# Nanobody substitutions against a Hymenobacter beta flower protein

The target is a 4-fold beta flower domain-containing protein from Hymenobacter.

Target sequence: MKTKVYRWNGQYFGFIYNDRLFDKNSKYLGWIDGGEVWQKNGHYLGEIVDECYILRRVNMAARAVRAVRATPAVPAVPAAPAARAARAARASTVDALDQY

Starting nanobody, numbered sequentially along the chain: QVQLQESGGGLVQAGGSLRLSCAASGTSFPDYYLGWYRQAPGKERELVAGISPRGNTNYADSVKSRFTISRDNAKNTVYLQMNSLKPEDTAVYYCAALNLRYDTGIYWGQGTQVTVSS

Folding the sequences together gives this model.
């Protein structure tokens, strides 16, 4: 099952499939482990919030780099869902997807 | 090691304007989320304004329409234009930088005092 992921401003960003994060064009970006999202380069990205957002807490100590995981097969590009309403800014977090 | 240095703080009368600057050394800004935070005595440090690597901005409700964050990546500098200042804006203002691609934790500047007199 492909879980849709949105930017904090409500724009459709991409999806999670088999604990791997992809953008809307099925470009592989990283993996999910226990609610945390890790980038394909092994660096921490952020936390899953409300099942479909990824936020980075700004006041956390840096996380140790993890071993890179194998690149998954490219999944079929899913149909894009409708955008959502923008979310109010949260203190001490930023949209981790805002680098993409 | 990233180092951040704020400037432009000072004393200003209510209704006035100030422009804060924050220059970085030891890195290049394009991949960084940049922010201005403030801390008044006895209060927690709070977000004032942020700007993402893609240029998306966000603001605390208390400063919307009055403050503008901007960045000049060629000069490794982030700015905060503060207009229509109120005594409630009095605080130490801190520059912050966070690399979203390479998690090294957030970097803070030393802070600059802004005092708004009535």
């Amino acid at each position: 099952m492909k879980t849709k992921v949105y930017r904090w401003n409500g724009q459709y960003f991409g999806f999670i499939y088999n604990d791997r994060l992809f953008d809307k064009n099925s470009k592989y970006l990283g993996w999910i482990d226990g609610g945390e999202v890790w980038q394909k380069n092994g660096h921490y990205l952020g936390e899953i919030v409300d099942e479909c957002y990824i936020l980075r807490r700004v006041n956390m100590a840096a996380r140790a780099v993890r071993a890179v995981r194998a690149t998954p097969a490219v999944p079929a590009v899913p149909a894009a869902p409708a955008a959502r309403a923008a979310r109010a800014a949260r203190a001490s977090t930023v949209d981790a997807l805002d680098q993409y | 090691q990233v180092q951040l240095q704020e400037s432009g703080g000072g004393l200003v009368q209510a209704g006035g304007s100030l422009r804060l600057s924050c220059a970085a050394s030891g890195t290049s800004f394009p991949d960084y989320y940049l922010g201005w935070y403030r801390q008044a005595p006895g209060k927690e440090r709070e977000l004032v304004a942020g700007i993402s690597p893609r240029g998306n901005t966000n603001y605390a409700d208390s400063v919307k329409s009055r403050f503008t964050i901007s960045r000049d990546n060629a000069k490794n500098t982030v700015y905060l234009q503060m207009n229509s200042l109120k005594p409630e804006d009095t605080a130490v203002y801190y520059c912050a930088a966070l690399n979203l691609r390479y998690d090294t934790g957030i970097y803070w500047g030393q802070g600059t005092q802004v005092t708004v007199s009535s």

All structures and binding outcomes here are computer predictions, and none comes from a laboratory measurement.

## N56S

What happens when the binder's N56, a CDR2 residue that hydrogen-bonds to and rests against the target's D98, becomes serine?

Predicted affinity is essentially unchanged, and the starting nanobody remains the baseline. The shorter serine makes no lasting contact with the target. The lost bond may matter little because the binder's S52 also bonds to D98.

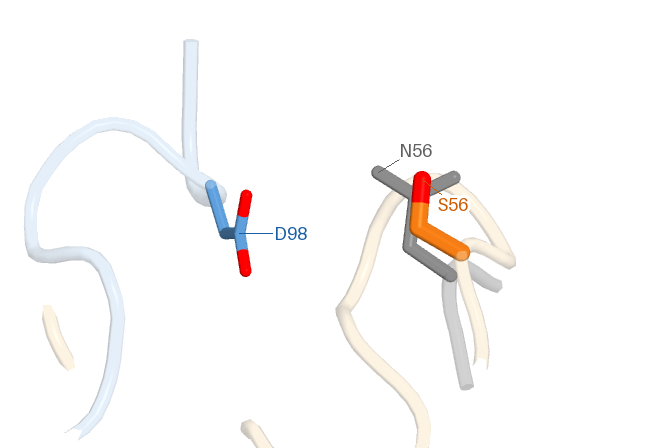
N56S beside the target's D98, with the old side chain in gray, the new one in orange and the target in blue. The close-ups each come from a single predicted structure, whose polar contacts are dashed; only those that persist from model to model count as bonds in the text.

## L100Q

In CDR3, the binder's L100 lies against the target's R56 and Q99, while its backbone hydrogen-bonds to both and to Q39. What does glutamine do here?

It is predicted to weaken binding greatly and is dropped. The model cannot place this design reliably, so its contacts are unknown. Glutamine is near leucine in size but polar, suggesting that the site needs a hydrophobic side chain.

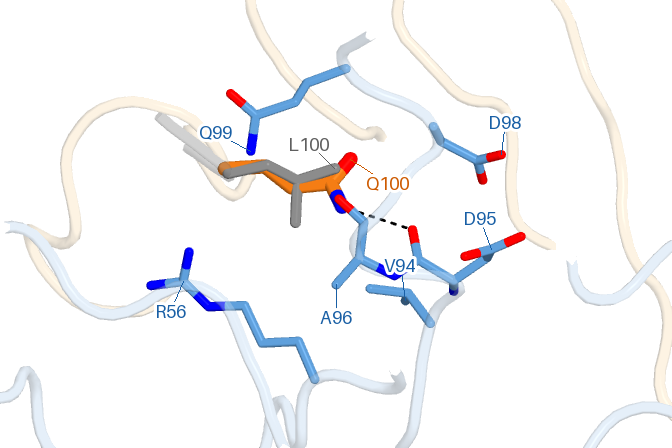
L100Q among the target's R56, A96 and Q99.

## R101P

The binder's R101, also in CDR3, uses its backbone to hydrogen-bond to the target's Q39 and N41. How does proline fare?

It underperforms badly in silico, so arginine stays. The backbone bonds survive in the model, leaving the drop unexplained by contacts. Proline's rigid ring may strain the loop.

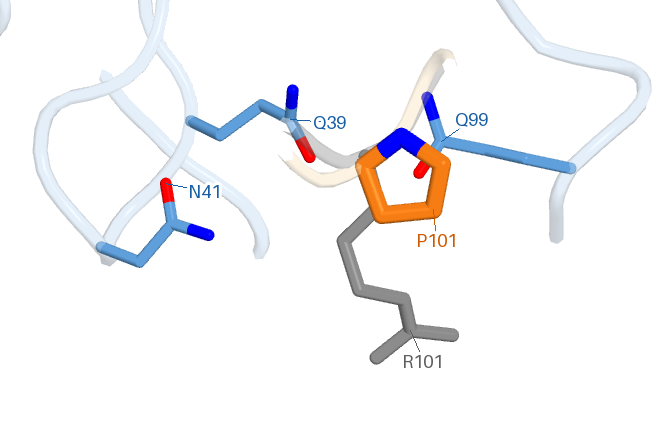
R101P near the target's Q39, N41 and Q99.

## R54N+L100Y

The binder's R54, in CDR2, touches the target's D98, bonds to the backbone of its Y100 and sits near the like charge of its R7. What follows if it becomes asparagine while the binder's L100, against the target's R56 and Q99, becomes tyrosine?

The design is predicted to bind more weakly and is set aside. N54 bonds to the target backbone at D98 and Y100. The new tyrosine spreads over the target's V94, D95, A96, D98 and Q99, but loses the packing against R56 and the backbone bond to Q99.

The binder's Y37 gains contact with the target's V58, while its R101 loses the bond to Q39 and its D103 leaves Y44. The bulky ring may displace CDR3, though either substitution could be responsible.

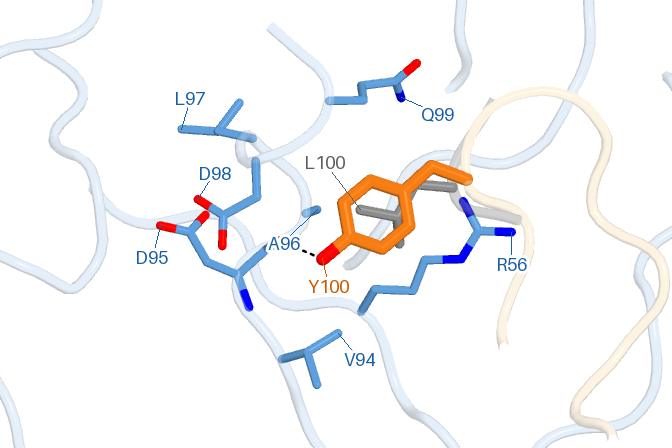
L100Y with the target's R56 and the stretch from V94 to Q99.

## P53G+R54K

In CDR2, the binder's P53 grazes the target's D98, and its R54 lies by R7, D98 and Y100. What do glycine and lysine bring?

Together they are expected to hurt, and neither is kept. G53 has no stable contact. K54 leaves the target's R7 and D98, resting on Y100 and bonding to its backbone, while the binder's L100 picks up A96. A floppier loop or the lost D98 contact could account for the decline.

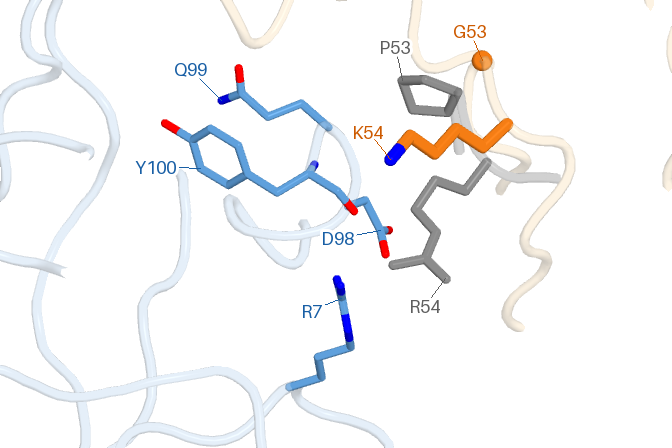
P53G+R54K near the target's R7, D98, Q99 and Y100.

## L98T+N99R+D103G

The binder's L98 brushes the target's R56, V58 and V94, and its N99 brushes R56. Its D103 forms a salt bridge with R56, touches Y44 and A62, and makes backbone-mediated bonds with H43 and R63. What if these CDR3 residues become threonine, arginine and glycine, respectively?

Predicted affinity falls steeply, with no trustworthy complex, and the baseline stands. Removing an acid and adding a positive charge beside the target's R56 could turn attraction into repulsion, but the design does not separate the substitutions' effects.

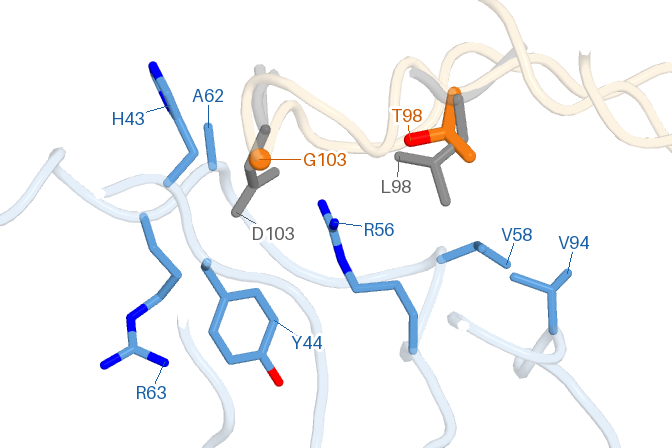
L98T and D103G with the target's H43, Y44, R56, V58 and R63.

## G55D+R101K+I106V

The binder's G55, in CDR2, has no regular partner. In CDR3, its R101 backbone bonds to the target's Q39 and N41, and its I106 rests on V58. How do aspartate, lysine and valine compare?

The combination is predicted to strengthen binding and becomes the baseline. D55 stays out of contact, K101 keeps the backbone bonds and V106 still meets the target's V58. The binder's L100 adds contact with A96. These small shifts neither clearly explain the gain nor single out a substitution.

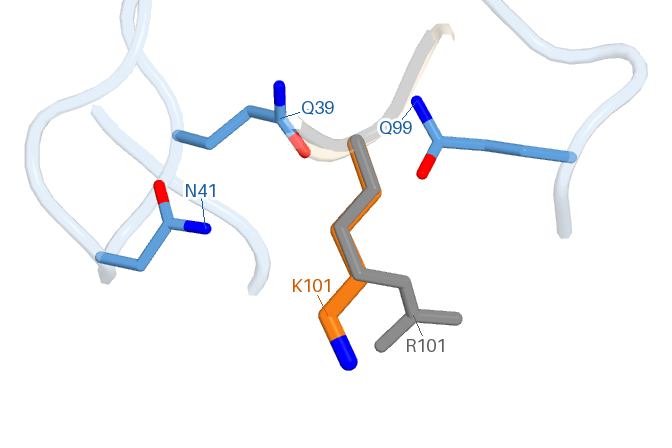
R101K beside the target's Q39, N41 and Q99.

## Y33I+P53R+L100D

The binder's Y33, in CDR1, leans on the target's V94, its P53 now touches Q99, and its L100 contacts R56, A96 and Q99. What comes of isoleucine, arginine and aspartate at these positions?

The design is predicted to bind far more weakly and is discarded. Its placement is too uncertain to give contacts. Aspartate is a plausible cause, given glutamine's result at position 100, although the other substitutions may contribute.

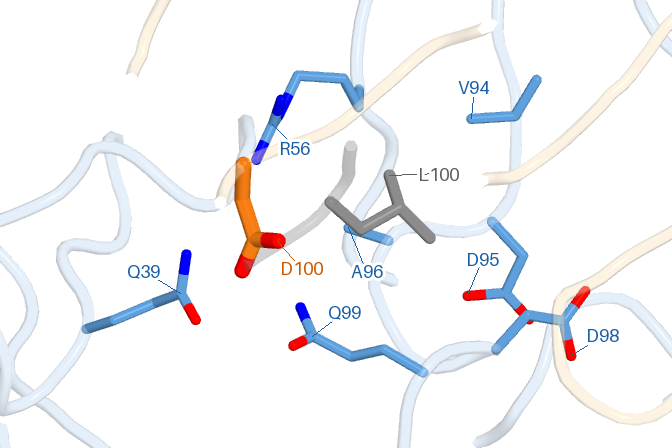
L100D, overlaid on the earlier design's pose, with the target's Q39, R56, A96 and Q99.

## Y33F

What is the effect of removing just the hydroxyl from the binder's Y33, which rests on the target's V94?

Predicted binding stays about level, so the baseline keeps tyrosine. F33 still meets V94, while the binder's L100 loses contact with A96. The ring appears sufficient for this hydrophobic contact.

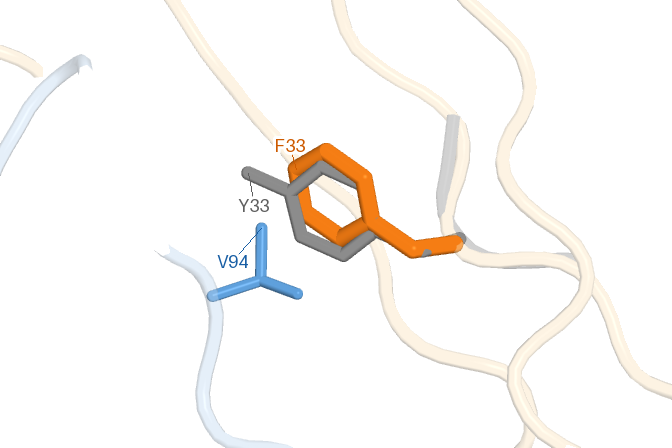
Y33F against the target's V94.

## S28T+P30S

The binder's S28 and P30 sit in CDR1 without steady target partners. Do threonine and serine make a difference?

The design performs about the same in silico and is not adopted. Neither new residue engages the target, which probably explains the tolerance.

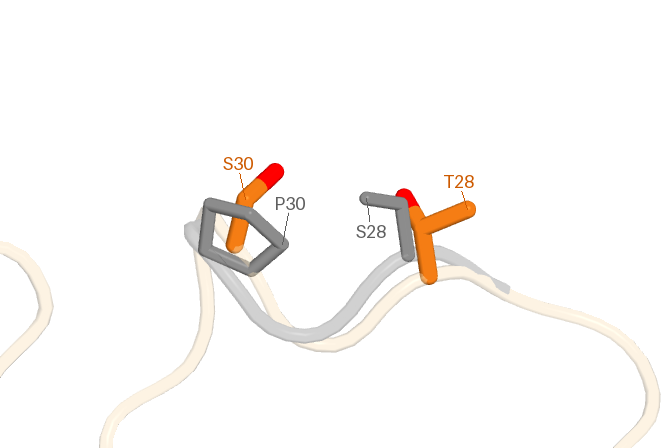
S28T+P30S, with no target residue near enough to be drawn.

## V106D

The binder's V106 sits against the target's V58. How does aspartate behave there?

It is expected to hurt severely, so valine stays. No dependable binding pose emerges. A carboxylate beside valine would probably give up water without gaining a polar partner.

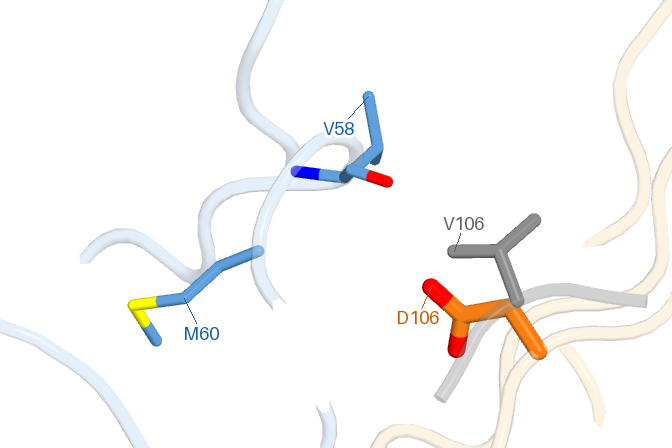
V106D, overlaid on the earlier design's pose, near the target's V58 and M60.

## N56S

In the present baseline, the binder's N56 still hydrogen-bonds to the target's D98. What does serine do in this setting?

Predicted affinity again holds steady, and asparagine is retained. S56 loses touch with the target, while the binder's L100 gains contact with D98. The asparagine's bond seems dispensable in both backgrounds.

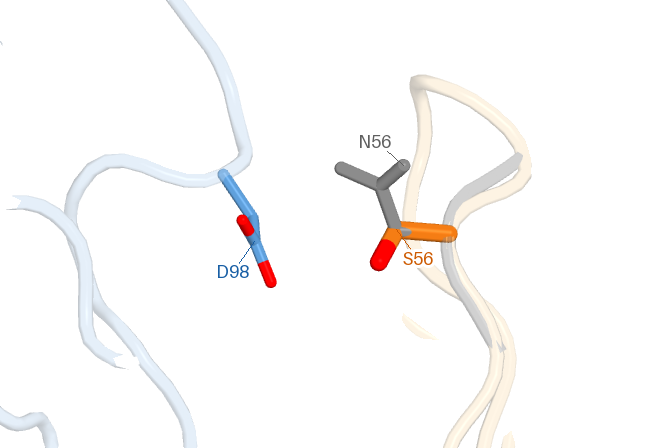
N56S near the target's D98.

## L100R

What if the binder's L100, nestled against the target's R56, A96 and Q99, becomes arginine?

Predicted affinity drops sharply, and leucine stays. The model finds no convincing arrangement for the complex. Arginine would bring positive charge near the target's R56, but neutral glutamine also fares poorly, so losing hydrophobic packing is the likelier shared cause.

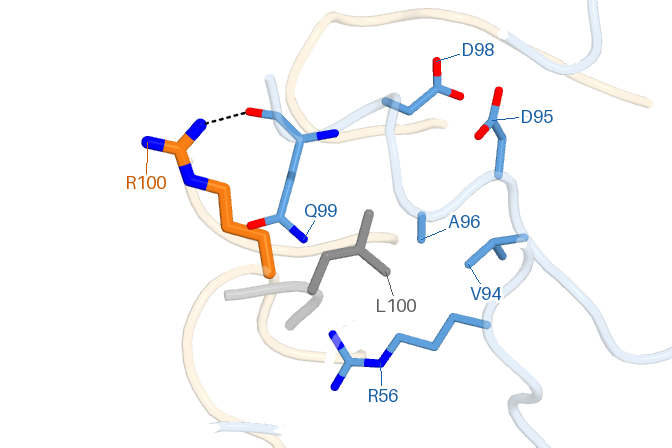
L100R among the target's R56, A96, D98 and Q99.

## P30S+V106L

The binder's P30 has no stable contact, and its V106 lies on the target's V58. What do serine and leucine do together?

This design outperforms the baseline in silico and replaces it. S30 remains free and L106 only skims the target's V58, but the interface rearranges. The binder's Y33 now rests on V58, its framework Y37 bonds to the V58 backbone, and its P53 meets D98. Its L47 leaves the target's A91, and its L100 loses the A96 contact and the backbone bond to R56.

Since P30S made little difference alongside S28T, leucine is the likelier driver, perhaps by shifting how V58 is held, but it is never tested alone.

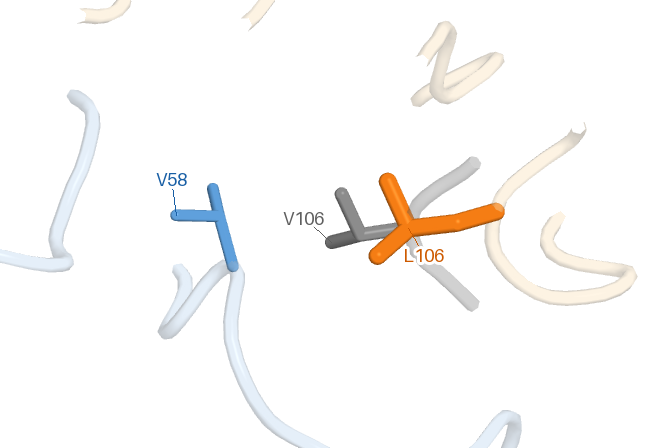
V106L beside the target's V58.

## Y33F

The binder's Y33 now touches both V58 and V94 of the target. How does phenylalanine fare in these surroundings?

It is predicted to bind more tightly and joins the baseline. F33 keeps both contacts, and the binder's N58 gains contact with the target's A89 and a bond to the R90 backbone. With valines on hand at both contacts, a purely nonpolar ring may fit better. The same substitution was neutral earlier, so its value appears to depend on context.

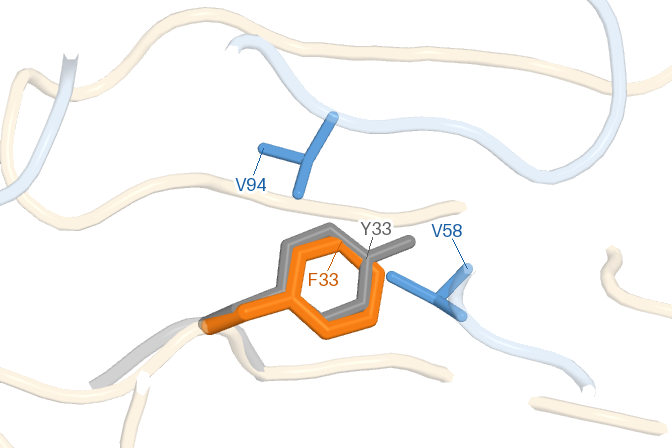
Y33F with the target's V58 and V94.

## R54P+L100K

The binder's R54 touches the target's R7 and D98 and bonds to the Y100 backbone. The binder's L100 lies against R56 and Q99, with backbone bonds to Q39 and Q99. What do proline at 54 and lysine at 100 produce?

They are predicted to weaken binding substantially and are left out. The modelled pose is unreliable. Lysine fits the pattern of poorly tolerated polar residues at 100, though proline could also distort CDR2.

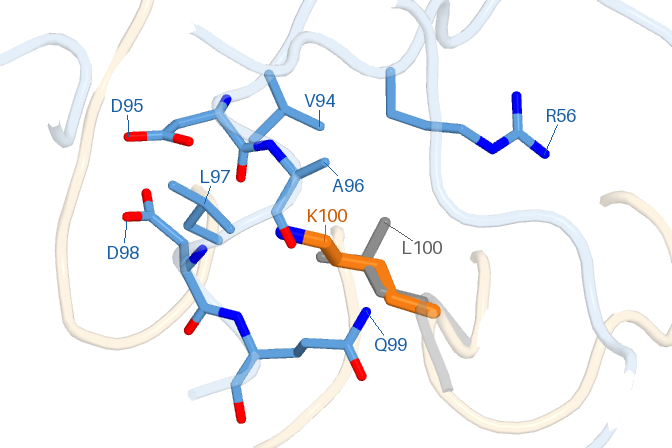
L100K, overlaid on the earlier design's pose, with the target's R56 and V94 through Q99.

## L106E

The binder's L106 only lightly touches the target's V58. What happens with glutamate?

The design underperforms by a wide margin in silico, and leucine remains. E106 bonds to the target's N59 backbone and the binder's D103 bonds to the R63 backbone, but its L98 loses contact with R56. As with aspartate, the likely cost is a charge beside the hydrophobic V58, which new hydrogen bonds do not offset.

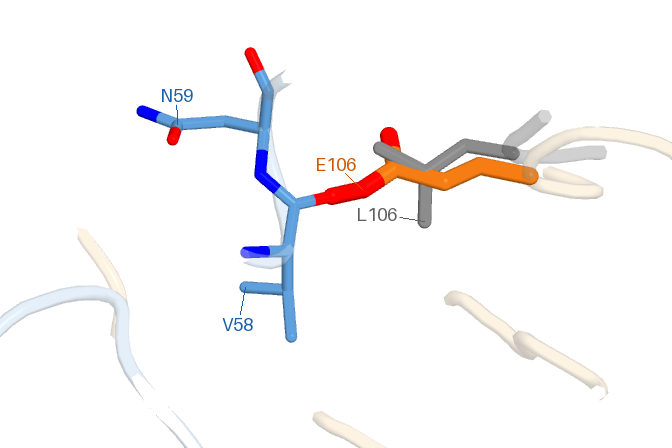
L106E near the target's V58 and N59.

## P30S+Y33F+G55D+R101K+I106L

The best design overall carries these substitutions relative to the start. It is predicted to bind far more tightly, with a confidently modelled interface.

Its sequence: QVQLQESGGGLVQAGGSLRLSCAASGTSFSDYFLGWYRQAPGKERELVAGISPRDNTNYADSVKSRFTISRDNAKNTVYLQMNSLKPEDTAVYYCAALNLKYDTGLYWGQGTQVTVSS

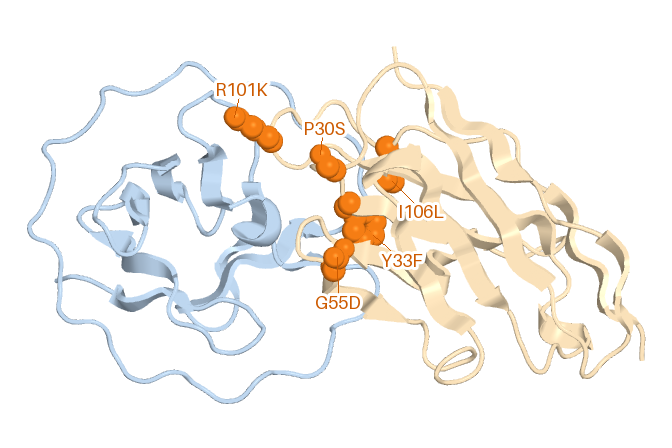
The whole final complex, with the target in pale blue, the binder in pale orange and the side chains that differ from the start as orange spheres.

## What does this target want from a binder?

The predictions favor an interface led by CDR3. Leucine at binder position 100 packs against the target's R56 and Q99, and every design with a polar or charged replacement, or the bulkier tyrosine, does worse. Position 101 bonds through its backbone to the target's Q39 and N41, and accepts arginine or lysine but not proline. The binder's D103 pairs with the target's R56 and looks worth keeping, though it is never changed alone.

Around the target's V58 and V94, the predictions favor nonpolar side chains: phenylalanine at binder position 33 and an aliphatic residue at 106, leucine in the best design. Acids at 106 are best avoided.

In CDR2, the binder's S52, P53 and R54 gather around the target's D98, and no design altering the latter two improves. Binder positions 28, 30 and 56 appear more forgiving of small polar residues.